# Mutating a minibinder against a DUF3791 domain-containing protein

The target was a bacterial DUF3791 domain-containing protein.

Target sequence: MSKISFVSFCIEYYAKHIGKTSDEVYELFKREKVIELLESDYDDLHGMGMEYLMQFIDEYLGVA

Starting minibinder: SMSPEQKERIEEAKEYAKELLEYAKAFLEADEEAREKIKEEITRLIVLIAVNLPEEDQPKVDRLDAALEELLEGDDEDEAAREIIEVAEEIIQ

Predicted starting complex, target first:
Amino acid sequence: MSKISFVSFCIEYYAKHIGKTSDEVYELFKREKVIELLESDYDDLHGMGMEYLMQFIDEYLGVA
Amino acid sequence: SMSPEQKERIEEAKEYAKELLEYAKAFLEADEEAREKIKEEITRLIVLIAVNLPEEDQPKVDRLDAALEELLEGDDEDEAAREIIEVAEEIIQ
């Protein structure tokens, strides 16, 4: 899985998770530097389950 | 047959690819300051295309990923933009 495919996977599922569009989530992730986080931690994160990833992002954003 | 949701996603990916094509062409004509702003739009469009393309088009996503990496590193920006144009045209078709 490429880094773009991983970032796009996270955007798609986080959009479903919070009930927003993918475009809205892209802008949120860009503004809050989540894209940089996902890219920098790719090796550790891309093998994780979807539930873990959604909670990880929630905690990073201060939502959880 | 393809579901309405799948058709809508494919059409959305094609619409993003049309925008991507326009920005990549503009990139080739742009000065250094404009190029940095266009790179941000190209990045957004490639990610959103990847969200919407079906699994069978993953090779096109991989090509965009590689071209974007080259574009952002700055070694051969013109060649990267030309590859992006080529892939965008293939997605639109």

All structures and mutational effects here were computed, not measured in experiments.

## R9K

R9K, in the binder's first helix, was expected to enhance affinity. Arg9 had formed a salt bridge with the target's Glu12, and lysine, also positively charged, kept it. The contacts did not explain the preference for lysine. This mutant became the parent, the design on which further mutations were made.

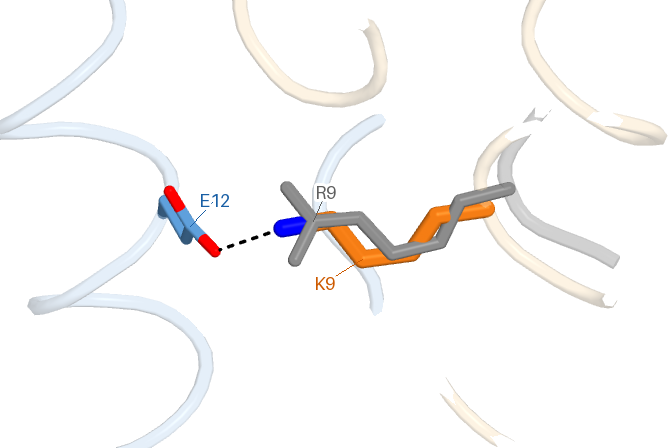
R9K beside target Glu12, with the old side chain in gray, the new one in orange and the target in blue. Here and below, any dashes link polar atoms that lie close in one sampled model; the text counts only contacts that most of the models share.

## Y16K and Q58E

Predicted binding improved with Y16K in helix 1 and Q58E in helix 3. Tyr16 had only grazed the target's Asp23, whereas Lys16 formed a salt bridge with it. Glu58 turned a marginal contact with target Ser5 into a hydrogen bond.

Elsewhere, binder Leu48 gained packing against target Tyr26, binder Asp65 lost its hydrogen bond to target Ser2, and binder Glu12 came near the like-charged target Asp23. Either new polar contact could have outweighed those apparent costs. Both mutations were carried forward.

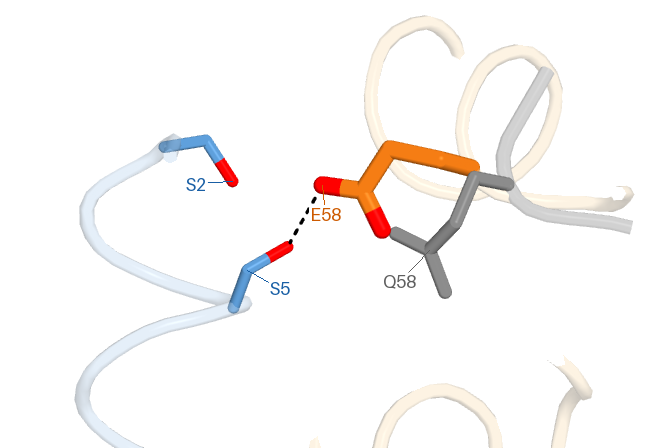
Q58E with the target's Ser2 and Ser5.

## D57G

The loop mutation D57G left predicted binding essentially unchanged. Neither aspartate nor glycine made a lasting contact with the target, which probably explained the indifference, although binder Leu48 stopped packing against target Tyr26. The parent was kept.

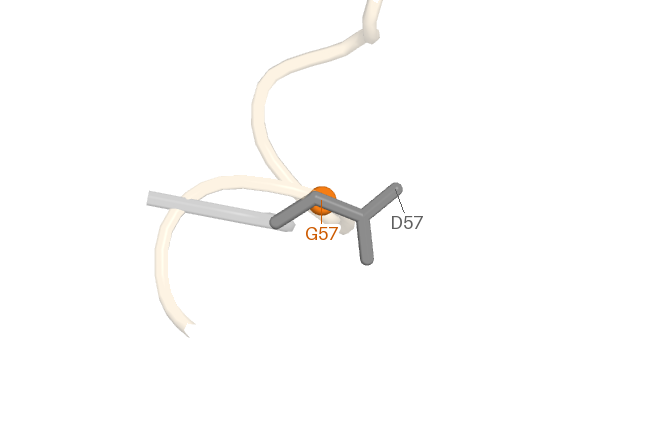
D57G, with no target residue close enough to be drawn.

## E58K and D65N

Together, E58K and D65N in helix 3 had a roughly neutral predicted effect. Lys58 gave up the hydrogen bond to target Ser5, but Asn65 formed one while staying against target Ile4, perhaps compensating. Binder Val47 gained packing with target Ser8, while the Arg44 salt bridge to target Asp23 and the Val51 contact with target Ile11 disappeared. Neither mutation was retained.

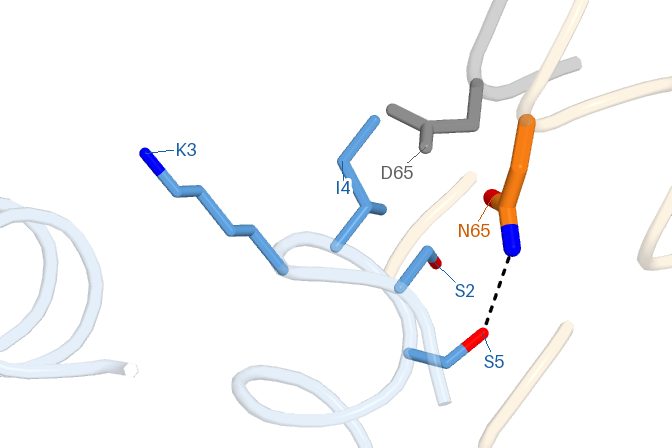
D65N among target residues Ser2, Lys3, Ile4 and Ser5.

## L48R and V61Q

L48R in helix 2, paired with V61Q in helix 3, sharply reduced predicted binding. Leu48 had rested against the target's Ser22, Asp23 and Tyr26, while Val61 only brushed target Ser2, Ile4 and Ser5. The mutant could not be placed reliably on the target, so its contacts were unknown. Trading a well-packed leucine for a long, charged side chain was a plausible cause, though V61Q may have contributed.

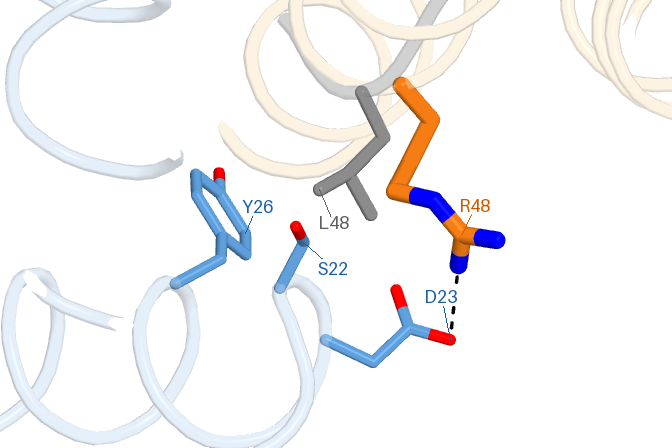
L48R facing the target's Ser22, Asp23 and Tyr26.

## A50D

A50D, in helix 2, was expected to leave affinity about the same. Ala50 had scarcely reached target Ile4 and Ser8, whereas aspartate hydrogen-bonded to target Ser5 and Ser8 and packed against the latter. Binder Val47 also gained packing with Ser8, and binder Asp65 bonded to target Ser2 and Ser5.

Losing the Arg44 salt bridge to target Asp23 and the Glu58 bond to target Ser5 may have cancelled these gains. The parent stayed.

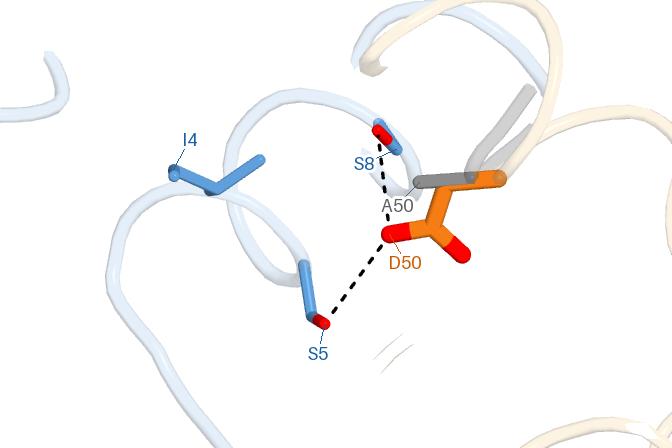
A50D next to target Ile4, Ser5 and Ser8.

## V47I, D65S and E77K

The predicted effect of combining V47I, D65S and E77K was positive. In helix 2, Ile47 preserved valine's backbone hydrogen bond to target Ser8 and its packing against target Tyr26, and also reached target Ile4 and Val7. Ser65, in helix 3, lay against Ile4 as aspartate had. Position 77, in helix 4, had no stable target contact before or after.

Isoleucine's extra carbon plausibly filled this hydrophobic patch better, but V47I was not tested alone. All three mutations entered the parent.

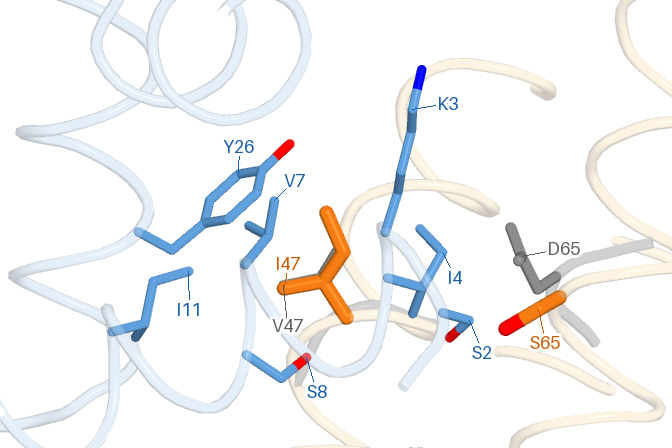
V47I and D65S with target residues including Ile4, Val7, Ser8 and Tyr26.

## K9R and L48K

With K9R and L48K, predicted binding fell steeply. Arg9 maintained the salt bridge to target Glu12, but Lys48 lost leucine's packing against target Ser22, Asp23 and Tyr26, merely skimming Asp23. The salt bridges from binder Lys16 and Glu40 to target Asp23 and Lys30 also went, as did the Ile47 contact with target Val7.

New packing by binder Val61 and Leu68, against target Ser5 and Ile4 respectively, did not make up for this. Position 48 seemed to need a nonpolar fit more than a charge complementary to Asp23, although restoring Arg9 may also have cost something.

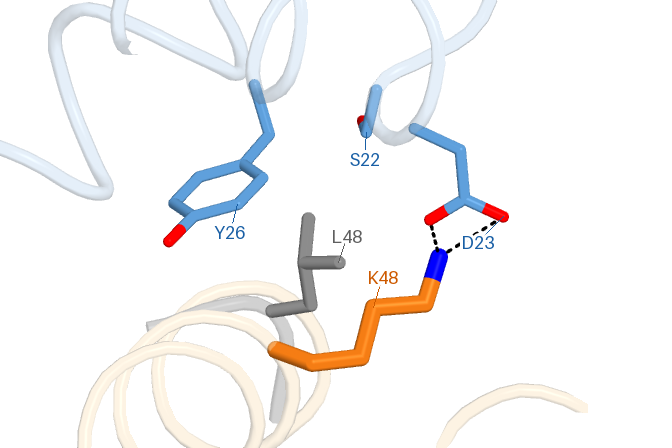
L48K alongside target Ser22, Asp23 and Tyr26.

## K9W, R44L and A50K

The mutant carrying K9W, R44L and A50K was expected to have far lower affinity. In the parent, Lys9 paired with target Glu12, Arg44 in helix 2 lay against target Tyr26, and Ala50 sat at the edge of target Ile4 and Ser8. Tryptophan could not have preserved the salt bridge, but without a dependable model of the complex, the loss could not be assigned to any one mutation.

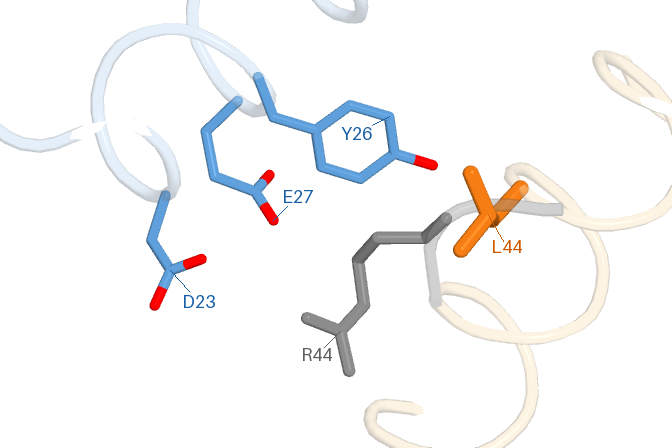
R44L near the target's Asp23, Tyr26 and Glu27.

## E12H, R44F and I46F

E12H, R44F and I46F had a strongly negative predicted effect. Binder Glu12, in helix 1, had been close to the like charge of target Asp23. In helix 2, Arg44 had packed against target Tyr26 and Ile46 had lightly touched target Ile4. No trustworthy binding arrangement emerged for the mutant. The rigid aromatic rings may have fitted poorly, outweighing any relief of charge repulsion.

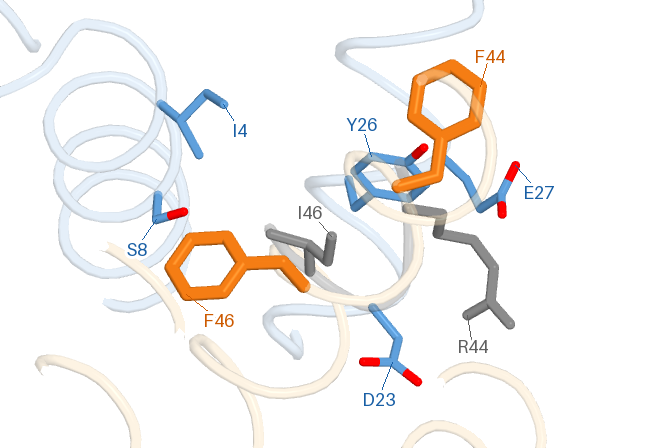
R44F and I46F with target Ile4, Ser8, Asp23, Tyr26 and Glu27.

## E12N, R44E and V61D

Predicted binding was greatly reduced by E12N, R44E and V61D. Asn12 removed the binder's like charge near target Asp23 and made no steady contact. Glu44 still packed against target Tyr26 but brought a negative charge close to target Glu27. Asp61 lost valine's faint contact with target Ser5, and binder Glu58 no longer bonded to that serine. Repulsion at position 44 was a reasonable suspect, though not an isolated one.

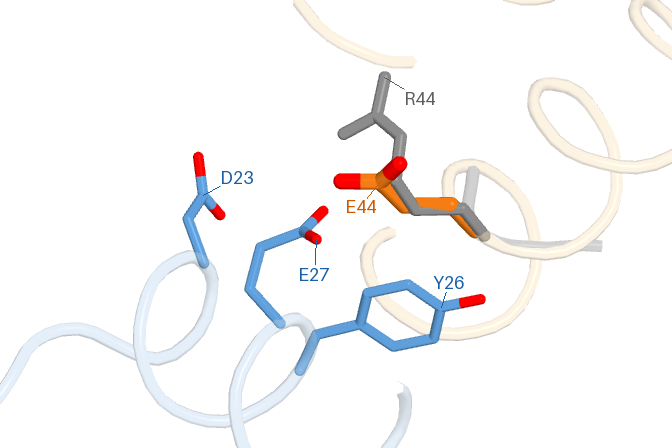
R44E beside target Asp23, Tyr26 and Glu27.

## L48Y

On its own, L48Y was expected to reduce affinity severely. Leucine had fitted against the target's Ser22, Asp23 and Tyr26, and with tyrosine there the binder had no convincing placement. The larger, stiffer side chain probably could not reproduce that fit. Taken with the arginine and lysine mutants, this suggested a site suited to a medium-sized aliphatic residue.

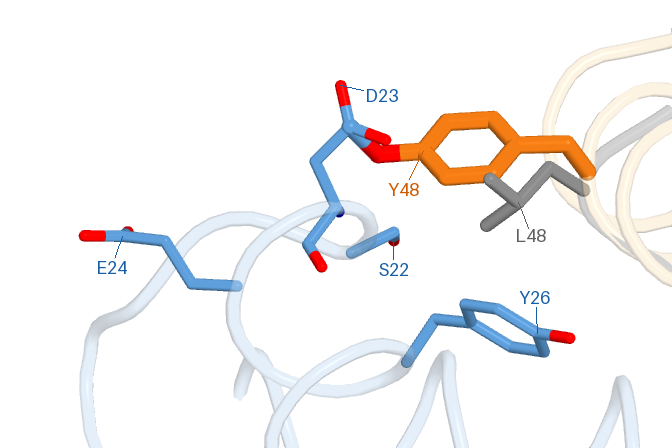
L48Y with the target's Ser22, Asp23, Glu24 and Tyr26.

## K16R, I47V and A50R

Combining K16R, I47V and A50R produced a large drop in predicted binding. Arg16 kept the salt bridge to target Asp23. Val47 lost isoleucine's reach to target Ile4 and Val7, though it packed against target Ser8. Arg50 hydrogen-bonded to target Ser5 and lay across Ser5, Ser8 and Phe9.

Binder Ile46 gained contact with target Ile4, but Leu48 and Val51 lost their packing against target Tyr26 and Ile11, respectively. The new contacts may thus have come at the expense of more valuable hydrophobic ones.

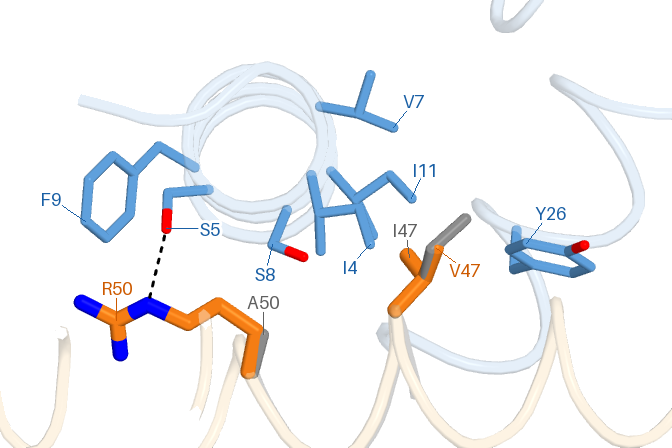
I47V and A50R with target residues including Ile4, Ser5, Val7, Ser8 and Phe9.

## I47S and E58D

For I47S with E58D, the predicted effect was strongly negative. Ser47 retained the backbone hydrogen bond to target Ser8 and contact with target Tyr26, but no longer reached target Ile4 or Val7. Asp58, one carbon shorter than glutamate, lost the bond to target Ser5. Binder Ile46 gained packing against Ile4 while binder Ser65 lost it. Both new side chains appeared too short for their roles, and their effects could not be separated.

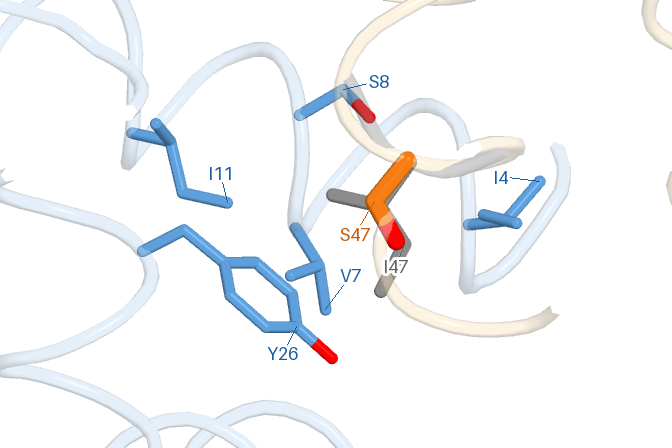
I47S amid target Ile4, Val7, Ser8, Ile11 and Tyr26.

## A50K

A50K alone reduced predicted binding. Unlike alanine, lysine packed against target Ser5 and Ser8, and binder Ile47 also gained packing with Ser8. However, binder Val51, Glu58 and Ser65 lost their respective contacts with target Ile11, Ser5 and Ile4. A long, positive side chain here seemed to disturb the surrounding interface, whereas the shorter aspartate had been tolerated in an earlier parent.

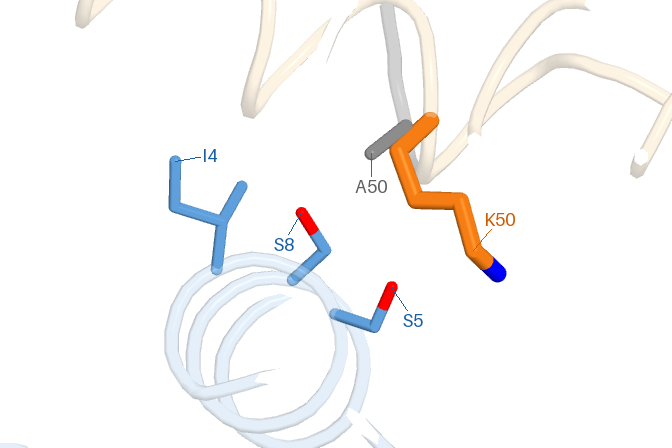
A50K close to the target's Ile4, Ser5 and Ser8.

## K9R, R44W and E58R

K9R, R44W and E58R together were expected to reduce affinity greatly. They replaced residues that had paired with target Glu12, packed against target Tyr26 and hydrogen-bonded to target Ser5, respectively. The modelled complex was too uncertain to reveal new contacts. Arg9 had supported its salt bridge before, so the bulky Trp44 or the charge reversal at position 58 seemed likelier causes.

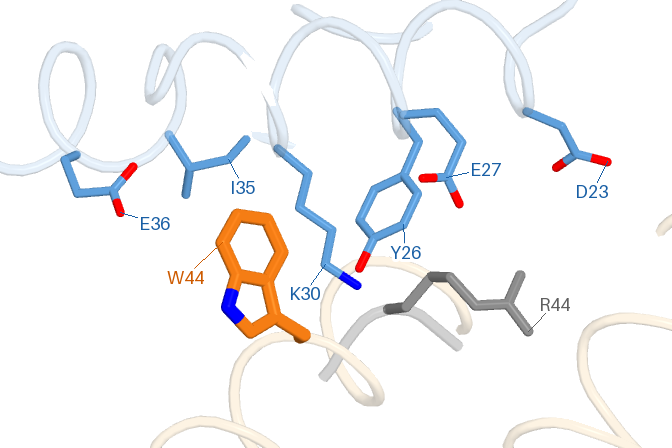
R44W with target residues including Asp23, Tyr26, Glu27 and Lys30.

## V51T and S65Q

Predicted binding was much reduced with V51T in helix 2 and S65Q in helix 3. Thr51 stayed against target Ser8 and Ile11 but lost valine's contact with target Glu12. Gln65 packed against target Ser2 and Ile4, and hydrogen-bonded to Ser2 and the backbone of target Lys3 and Ile4. Binder Ile46 also gained packing with Ile4.

These mostly added contacts did not readily explain the decline. One possibility was the cost of burying threonine's hydroxyl against the nonpolar Ile11.

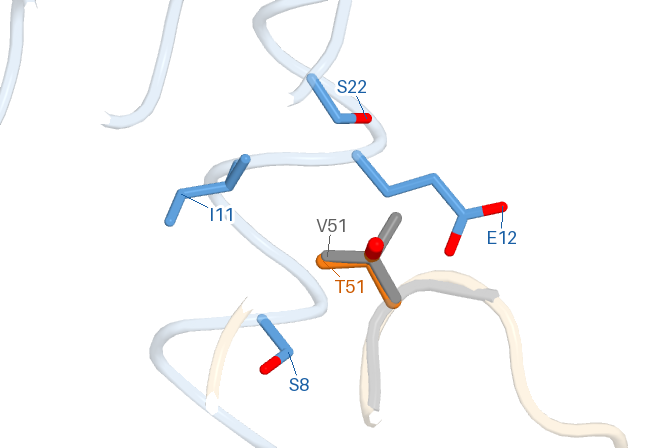
V51T with target Ser8, Ile11, Glu12 and Ser22.

## The design with R9K, Y16K, V47I, Q58E, D65S and E77K

The best design was the parent established by V47I, D65S and E77K, which already carried R9K, Y16K and Q58E. No later mutation was kept. Its predicted binding was far better than that of the starting minibinder, and its interface was modelled with confidence.

Final sequence: SMSPEQKEKIEEAKEKAKELLEYAKAFLEADEEAREKIKEEITRLIILIAVNLPEEDEPKVDRLSAALEELLEGDDKDEAAREIIEVAEEIIQ

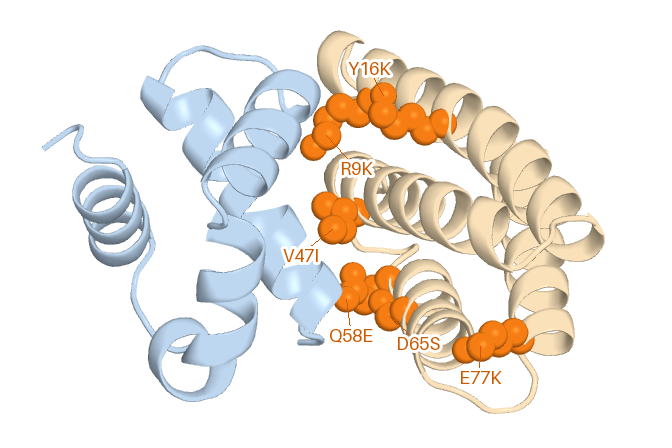
The whole final complex, with the target in pale blue, the binder in pale orange and side chains that differ from the start as orange spheres.

## What this target wants from a binder

The predictions favored an aliphatic center on helix 2: Ile47 against target Ile4, Val7 and Tyr26, Leu48 against target Ser22, Asp23 and Tyr26, and Val51 against target Ser8, Ile11 and Glu12. The evidence was most direct for Leu48, the only one of these mutated alone.

Around that center, they favored complementary polar residues, with binder Lys9, Lys16 and Glu40 pairing with target Glu12, Asp23 and Lys30. Glutamate at position 58 was long enough to bond to target Ser5, and serine sufficed at position 65 beside target Ile4. Arg44 was best left against target Tyr26, since every mutant replacing it had far lower predicted affinity, although each carried other mutations too.

The changes to avoid, by these predictions, were charged or aromatic residues at position 48 and long, positive ones at position 50. Combined mutants also argued against a smaller residue at 47, a polar one at 51 and a negative charge near target Glu27. Extra hydrogen bonds were no guarantee of better predicted binding, and preserving the central hydrophobic fit appeared to matter more.